# A minibinder against a bacterial four-helix bundle protein

The starting design is a 78-residue helical minibinder that lays two of its helices, and the loop between them, against a bacterial four-helix bundle protein.

Target sequence: MEYLDKIKSFEDLVVWKKSMVLTKEVYLLTRTFPDDERFSLTNQIRRAVISIPSNIAEGFGRHSDKDYLHFLYISRGSLYELKTQLYIARALSYLPTKKNKVDELLLEVGKLLNGTIRKIKDGLDYNLCD

Starting design: KKKDKFSAFFRIKLFVVLATRIAKKLAINDDGFSDESFEKFIKKVIKLIKIIIKNNPKLSPKTFKKLFREVVKDIKKQ

Backbone model:
């Protein structure tokens, strides 16, 4: 059995799996937001969180590390967009101030995403040196 | 009485769009980005939202625009 057979799909990526859990938890969290946010903050949050796993999967499907890196950066942009929106939601009192599961998942996904980005960048820099 | 476009909710909604665009741009680019720079940015965003909430409806469009520009300017520094 070859080592490459262990990672056959973006669905095998821990960062993708964790971002899907984050997506579910953000959808559940935002169900309690006021109805007048339905087409504004709630919609923006849900679009941002969906974009995280979507760009990871899109990048993984590309056959070059440069293209993969590009989509990973877009995914990180969406992660920080989401973080900003959730801080704003707290400032508006839509969320309690205490730490929740979404905060833990944000940290975890951020670390995994930055780790993946660094590995791809290091691989590209090594190849350029030769 | 102030028009709807100057209400605290309208100002907050506009600010949300602009702040999230800035946050996205910061995080897409590796140059100079860090969790520390994001935390500095987000503290200023929260401060501005609290000012908008506290001072509505008395916060003028000029004052809002000035405060927002200060947030953007600090982010672009280094």
């Amino acid at each position: 059995m070859e080592y490459l057979d262990k990672i056959k799909s973006f669905e095998d990526l821990v960062v993708w799996k964790k971002s899907m859990v984050l997506t579910k938890e953000v959808y559940l969290l935002t169900r309690t937001f006021p109805d007048d946010e339905r087409f504004s903050l709630t919609n923006q949050i849900r679009r941002a969180v969906i974009s995280i796993p979507s760009n990871i999967a899109e990048g993984f499907g590309r056959h070059s590390d440069k293209d993969y890196l590009h989509f990973l950066y877009i995914s990180r942009g969406s992660l920080y967009e989401l973080k900003t929106q959730l801080y704003i939601a707290r400032a508006l009192s839509y969320l309690p101030t205490k730490k929740n599961k979404v905060d833990e998942l944000l940290l975890e996904v951020g670390k995994l995403l930055n780790g993946t980005i660094r590995k791809i960048k290091d691989g590209l820099d090594y190849n350029l040196c030769d | 009485k102030k028009k709807d476009k100057f209400s605290a909710f309208f100002r907050i909604k506009l600010f949300v769009v602009l702040a999230t665009r800035i946050a996205k741009k910061l995080a897409i680019n590796d140059d100079g980005f860090s969790d520390e720079s994001f935390e500095k940015f987000i503290k200023k965003v929260i401060k501005l939202i609290k000012i908008i909430i506290k001072n509505n409806p008395k916060l003028s469009p000029k004052t809002f625009k000035k405060l927002f520009r200060e947030v953007v300017k600090d982010i672009k520094k280094q």

The binder's first helix runs along the target, with I12 against target L92, V16 against I88, T20 against T84 and Q85, and K24 against G77 and E81. Where this helix ends, binder A27 makes a backbone hydrogen bond with target R76. In the loop that follows, binder D30 hydrogen-bonds to target Y73 and forms salt bridges with R76 and K121, while binder F33 rests on target Y80.

The second helix begins with a hydrogen bond from binder D35 to target Y80. Its nonpolar face, made of F38, I42, V45, I46 and I49, then covers the target from Y80 to A91, including Y87 and I88.

All the structures here are predicted by computer, and every effect is calculated from the modelled interface rather than measured. Substitutions are always in the binder. Each mutant is made from, and compared with, the parent sequence, meaning the best design up to that point.

## The surface from Y73 to A91 on the target

The first mutant combines I28H and I46T, and its predicted affinity is lower. In the parent, binder I28 only grazes target Y73, I74, R76 and G77, whereas I46 lies against Y87 and A91. The mutant cannot be placed on the target with confidence, so its contacts are unknown. Both substitutions put a more polar group where a hydrocarbon was, which may suit these surfaces poorly, but either could be responsible.

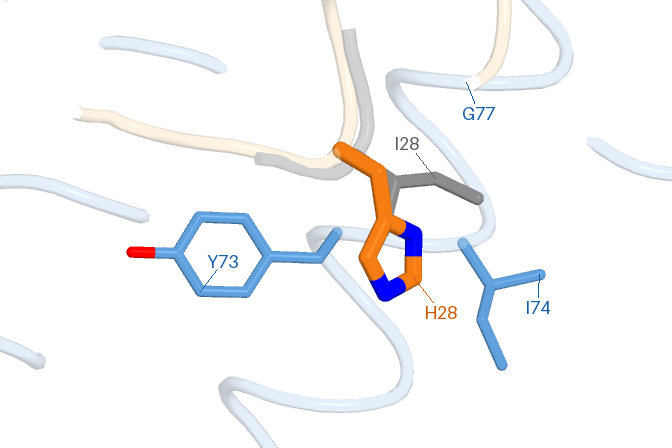
Binder I28H near target Y73, I74 and G77, with the old side chain in gray, the new one in orange and target residues in blue, as in all the close-ups. The close-ups each come from a single predicted structure, whose polar contacts are dashed; the discussion ignores those that don't recur across predictions.

Pairing I28V with D35L is predicted to diminish binding greatly, and again no reliable bound arrangement emerges. Valine shortens a side chain that had little contact with the target. Leucine cannot make the hydrogen bond that binder D35 forms with target Y80, and it also removes a negative charge from the start of a helix, where such a charge is often stabilizing. That is a plausible cause, though the pair cannot establish it.

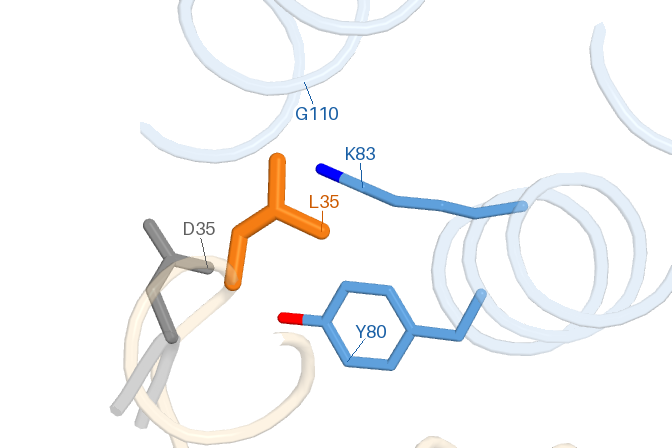
Binder D35L with target Y80, K83 and G110.

I46V alone leaves predicted affinity about the same. Valine keeps the contact with target Y87 but no longer reaches A91. It is one carbon smaller than isoleucine, yet still nonpolar and branched at the beta carbon, which may be enough here. The parent sequence retains I46.

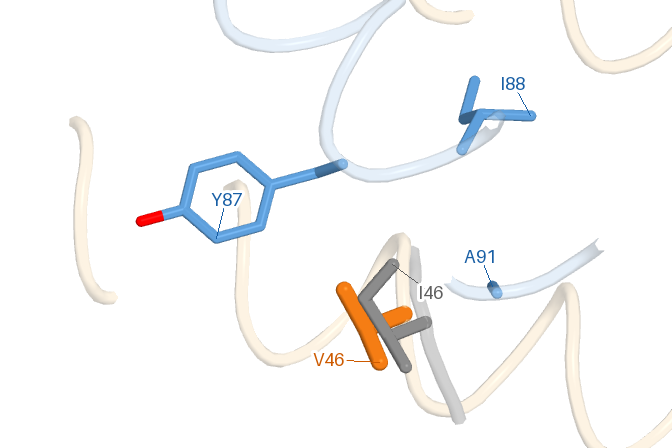
Binder I46V beside target Y87, I88 and A91.

The calculation strongly disfavors K24L with A27L, and the position of this mutant on the target is uncertain. In the parent, binder K24 lies across target G77 and the acidic E81, and A27 sits against Y80 with its backbone bonded to R76. The substitutions remove a positive charge near an acid and add bulk where the chains come close. Either change could unseat this end of the helix.

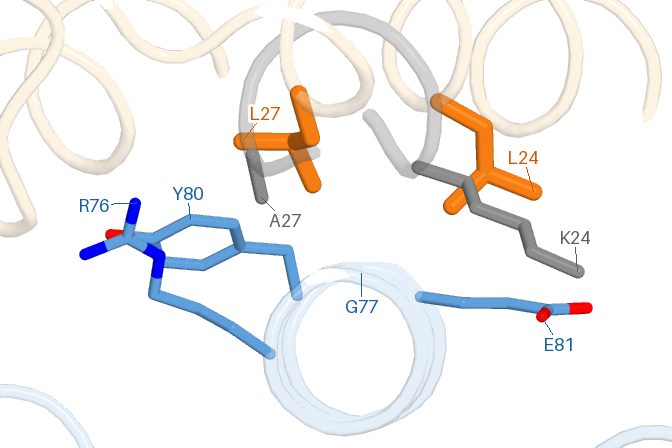
Binder K24L and A27L with target R76, G77, Y80 and E81.

## The face of the first helix

V16T is expected to help, and it enters the parent sequence. Threonine has nearly the shape of valine and keeps the contact with target I88, while binder T20 loses its contact with target T84. No new hydrogen bond appears, so the contacts do not explain the gain. One possibility is that a small, partly polar side chain suits a spot with both nonpolar and polar neighbors.

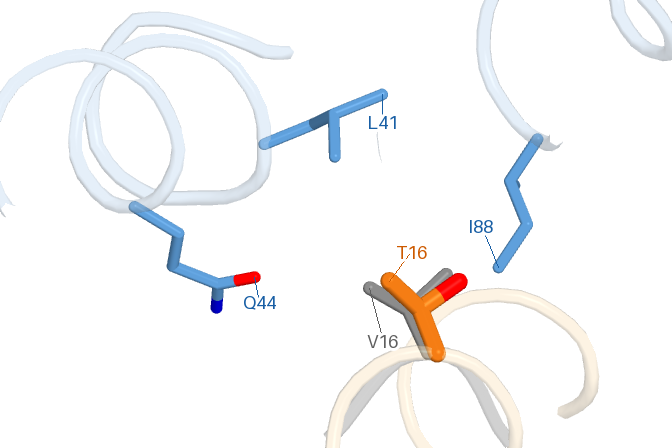
Binder V16T among target L41, Q44 and I88.

With K13H and T20A together, predicted affinity is higher, and both are carried forward. Binder K13 had a salt bridge to target E37 and a hydrogen bond to S40; histidine merely rests against S40. Binder T20 touched target E81 and Q85, and alanine keeps only Q85. The mutant thus improves while giving up contacts. Alanine favors a helix more than threonine does and might let this one sit more comfortably, but neither substitution can be credited separately.

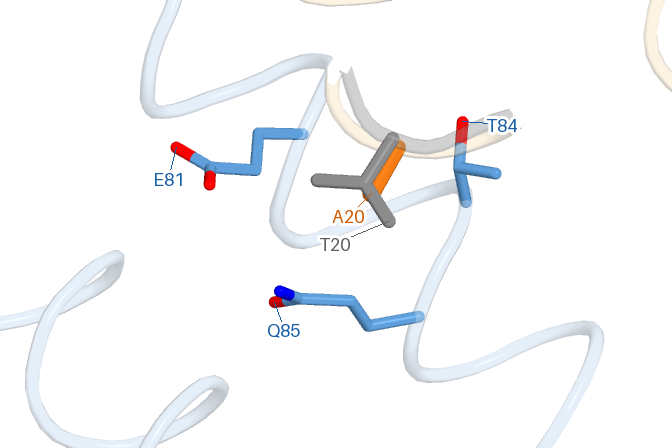
Binder T20A facing target E81, T84 and Q85.

The combination of F9K and D31P is predicted to boost binding, and it too joins the parent sequence. Binder F9 held an aromatic ring against two target acids, D36 and E37. Lysine forms salt bridges with both and a hydrogen bond with target Y94, a more natural chemical match.

In the loop, binder D31 gives up a salt bridge to target K121, and the proline only brushes Y73, R76 and K121. Binder F33 gains a backbone hydrogen bond with target R76, F38 reaches target T84, and I28 loses touch with target Y73. Charge pairing at position 9 and a stiffer loop could each contribute.

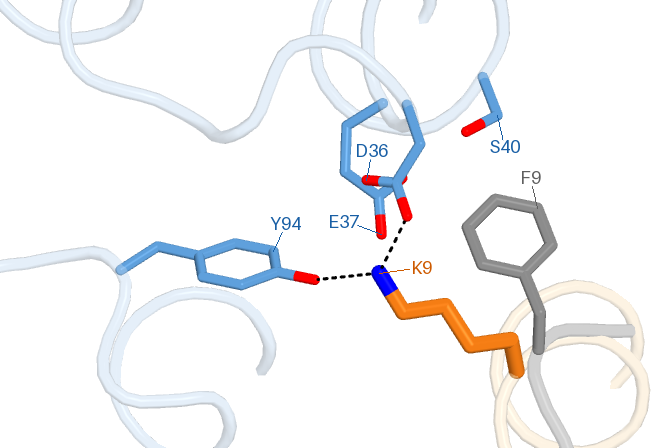
Binder F9K with target D36, E37, S40 and Y94.

H13T makes the design less likely to bind, by the model. In the current parent, histidine lightly touches target S40 and Q44, and threonine grazes only Q44. The clearer differences lie elsewhere: binder K9 loses its links to target D36 and Y94, and F38 leaves T84, although D30 gains a backbone hydrogen bond with R76. Position 13 is one helical turn from K9 and may influence how that lysine is presented.

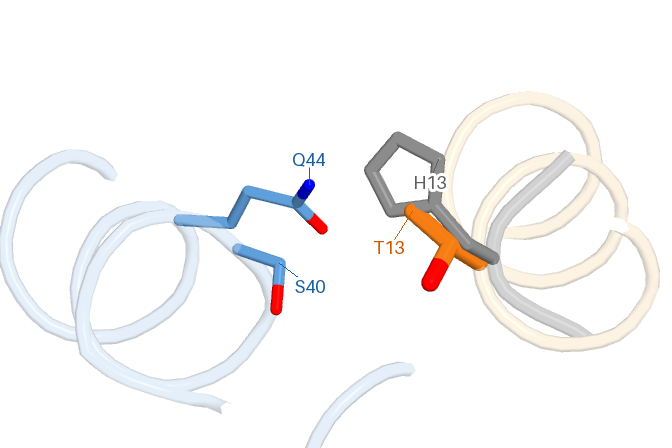
Binder H13T near target S40 and Q44.

## The loop and the second helix

D30M with I46L is expected to hurt. Binder D30 by now has only marginal contact with target R76, and the methionine makes a backbone hydrogen bond there. At position 46, isoleucine touches target Y87, I88 and A91, but leucine touches only Y87. The bond between binder F33 and target R76 also disappears, as does the contact of F38 with T84. Poorer packing may outweigh the new bond, though the two substitutions are not separated here.

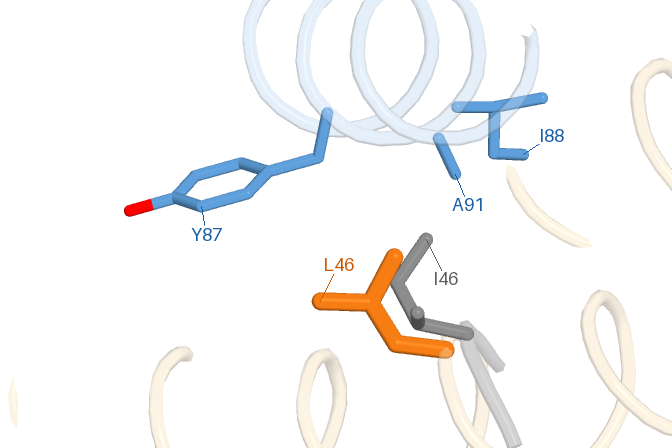
Binder I46L beside target Y87, I88 and A91, in the mutant that also carries D30M.

Predicted affinity is lower for the mutant carrying K40G and I49L. Binder position 40 has no lasting contact with the target as lysine or glycine, although glycine tends to loosen a helix. Leucine at 49 meets target I88 just as isoleucine does. Farther away, binder K9 loses its hydrogen bond to target Y94 and D30 gains a backbone bond with R76. The local contacts offer no clear cause.

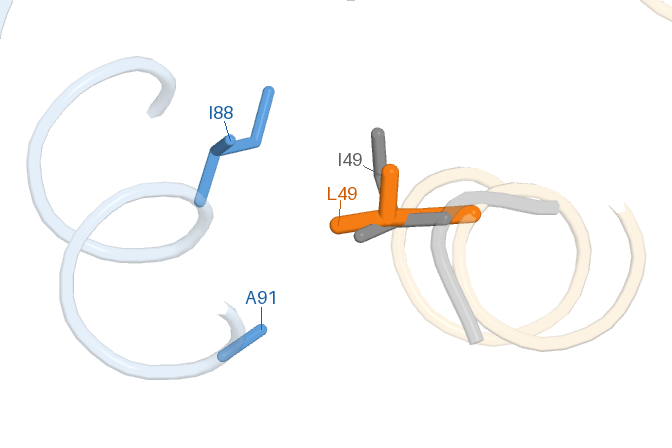
Binder I49L with target I88 and A91, in the mutant that also carries K40G.

S34N together with I46L is disfavored by the calculation. In the loop, serine skims target R76 and Y80, and asparagine skims only Y80. Leucine at 46 keeps target Y87 and I88 this time but again misses A91, while binder A20 picks up target E81. Leucine is now common to two mutants with lower predicted affinity, which casts suspicion on it without isolating it.

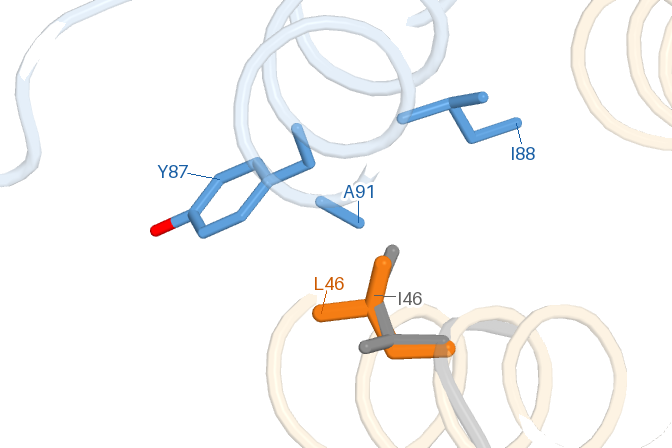
Binder I46L against target Y87, I88 and A91, in the mutant that also carries S34N.

## The periphery and the surface around target T84

Introducing S7R and E70A is predicted to diminish binding. Neither position, one near the binder's N terminus and the other in its third helix, touches the target consistently before or after. Even so, binder F33 loses its bond with target R76, F38 leaves T84 and I46 leaves A91, while A20 gains E81. Both substitutions make the binder more positive, but any effect on the interface appears indirect.

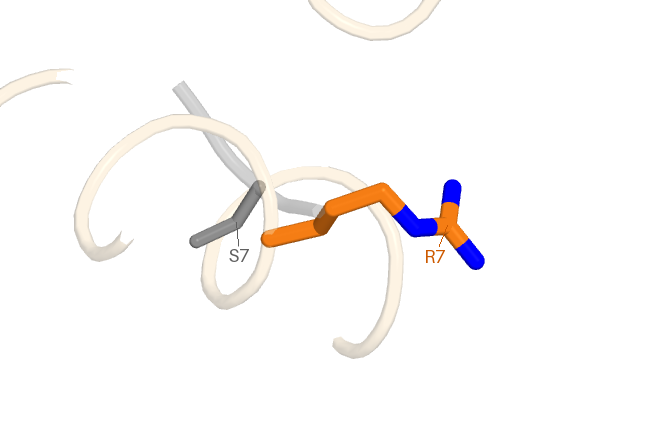
Binder S7R, with no target residue close enough to be drawn.

With S37L, the design is less likely to bind, by the model. This position in the binder's second helix makes no stable target contact with either side chain. Nearby, however, binder D35 loses a salt bridge to target K83 and F33 loses its bond with R76. Binder K9 also parts from target E37, while I28 regains Y73. The serine may help shape the junction between loop and helix.

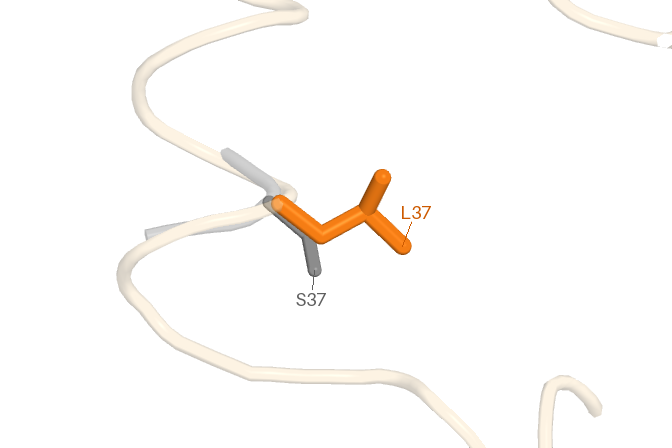
Binder S37L, with no target residue near enough to appear.

Predicted affinity is much lower with V17I and A23T. Binder position 17 just reaches target Q44 in either form. At 23, alanine lies against target Y80, whereas threonine hydrogen-bonds to T84. Binder F15, A20 and I28 gain contacts, but A20 loses target Q85, F33 its bond with R76, and F38 its contact with Y87. The two larger side chains may shift the helices out of their fit, at a cost the new hydrogen bond does not repay.

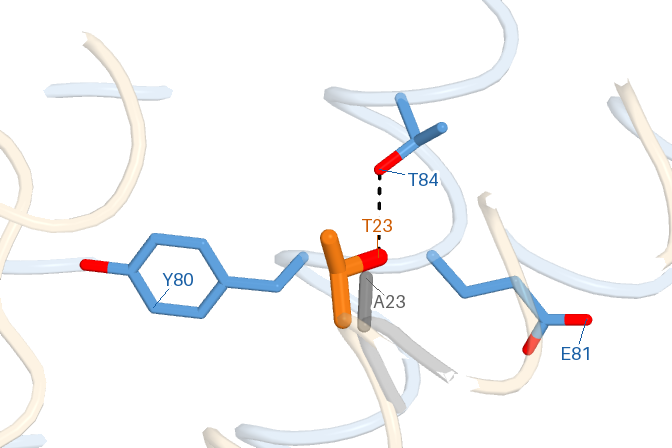
Binder A23T among target Y80, E81 and T84.

## Side chains around target Y87 and I88

On its own, I49L is expected to hurt. Both isomers touch target I88. Binder K9 loses its bond to target Y94 and F33 its bond with R76, while D30 gains one with R76. This substitution is therefore unfavorable even without K40G. The contacts at position 49 do not show why, though different branching might slightly alter how the helix rests.

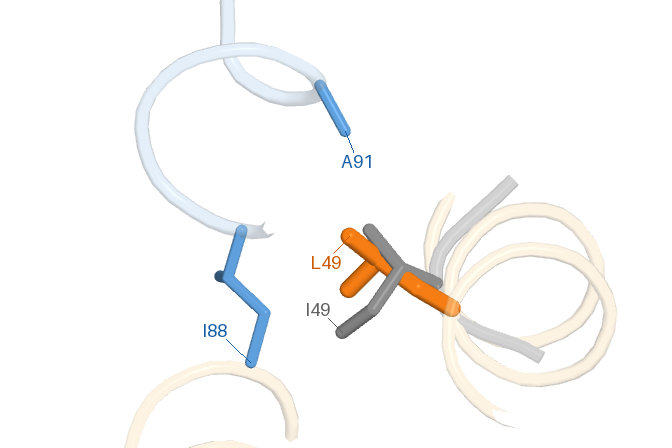
Binder I49L alone, near target I88 and A91.

The single substitution I46L also gives a lower predicted affinity. Leucine keeps target Y87 but loses I88 and A91, and binder I49 comes away from I88 as well; D30 gains a backbone bond with target R76. Since valine also missed A91 in an earlier parent without a penalty, that loss alone is an unlikely explanation. A better inference is that this site prefers the beta-branched, nonpolar shape shared by isoleucine and valine.

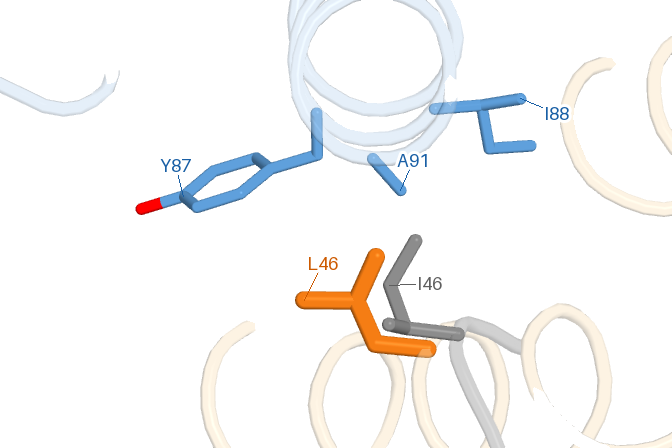
Binder I46L alone, with target Y87, I88 and A91.

T16I with A19G is strongly disfavored by the calculation. Isoleucine extends the contact at 16 from target I88 to L41 and Q85, and glycine at 19 grazes T84 and I88, where alanine grazed only T84. Binder I12, H13 and A20 gain contacts too, but K9 loses its bond to target Y94 and A23 leaves Y80. Extra bulk at 16 may displace the helix, or glycine may destabilize it. Either way, additional contacts need not mean a better fit.

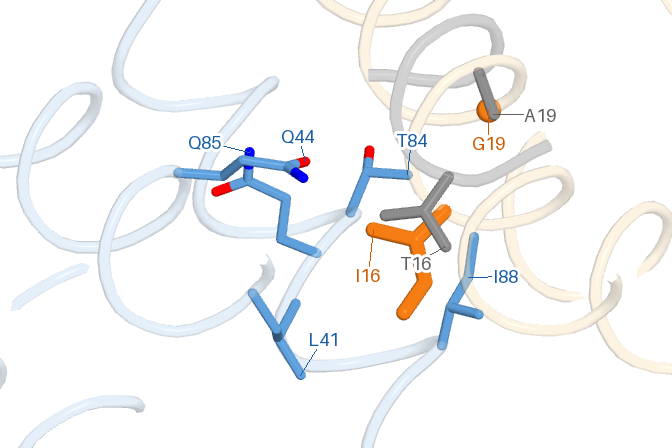
Binder T16I and A19G with target L41, Q44, T84, Q85 and I88.

## The third helix and the aromatic contacts

K76R, in the binder's third helix, leaves predicted affinity essentially unchanged. Neither side chain has a persistent contact with the target, and the positive charge is conserved. The parent sequence keeps lysine.

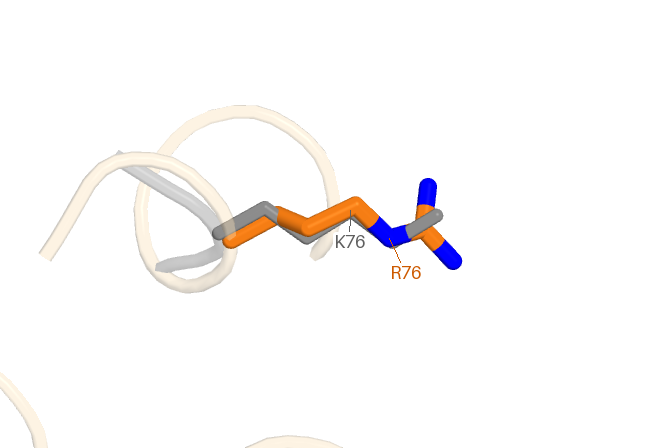
Binder K76R, with no target residue within drawing range.

A19D with F38Y is predicted to diminish binding sharply. Aspartate at 19 only skims target T84, as alanine did, but brings a charge close to the interface. Binder F38 nestles among target Y80, K83, T84 and Y87. Tyrosine keeps Y80 and K83 and hydrogen-bonds to T84, including its backbone, but loses Y87. Binder K9 parts from target E37 and Y94, and I46 from I88, while A20 and I28 gain contacts. The charge, the added hydroxyl or both may disturb a closely fitted surface.

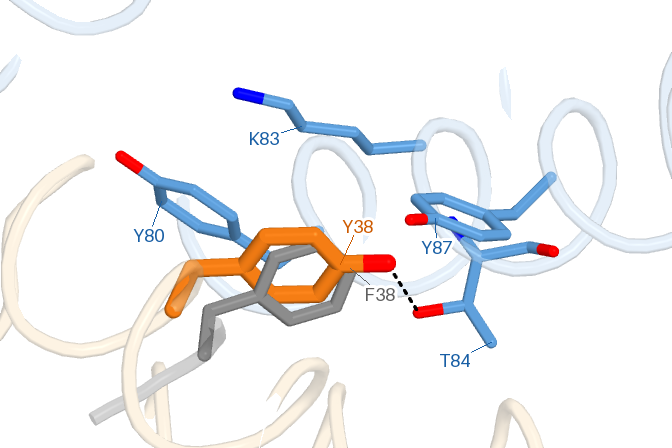
Binder F38Y among target Y80, K83, T84 and Y87.

## The assembled interface

The best design carries F9K, K13H, V16T, T20A and D31P. Its predicted affinity is much higher than that of the starting design, and its interface is modelled with confidence.

Final design: KKKDKFSAKFRIHLFTVLAARIAKKLAINDPGFSDESFEKFIKKVIKLIKIIIKNNPKLSPKTFKKLFREVVKDIKKQ

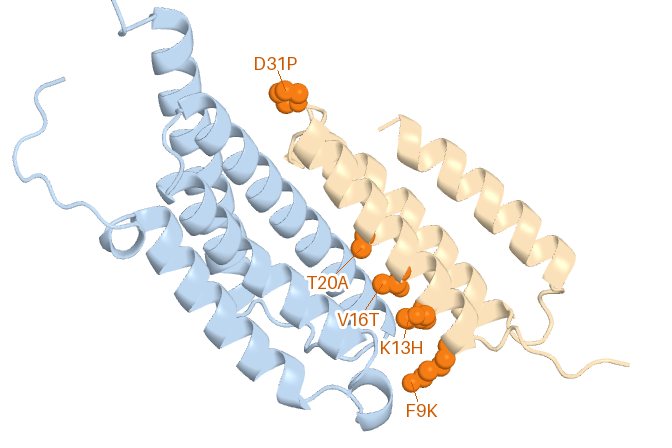
The whole final complex, with the target in pale blue, the binder in pale orange and the side chains that differ from the start as orange spheres.

## What this target wants from a binder

The predictions favor a nonpolar face over target Y80, T84, Y87, I88 and A91, supplied by binder F38, I42, V45, I46 and I49, with I12 covering target L92. Position 46 does best with isoleucine or valine, and 49 with isoleucine rather than leucine.

Along the first helix, the favored design has threonine at 16, against target I88, and alanine at 19, 20, 23 and 27. Binder K24 and I28 lie over target G77. Polar interactions secure the two ends. At one, binder K9 meets target D36, E37 and Y94, supported by histidine rather than threonine at 13. At the other, beside the P31 loop, A27 and F33 make backbone bonds with target R76, and D35 engages Y80 and K83. The benefits of K9, A20 and P31 are each seen only as part of a pair.

The calculations argue against leucine at binder positions 37, 46 and 49. With less certainty, because the evidence comes from paired substitutions, they also discourage added bulk on the first helix's contact face, glycine within the helices, loss of D35, and new polar groups at 19, 38 or 46. An extra hydrogen bond or contact does not appear worthwhile when it disturbs the existing fit.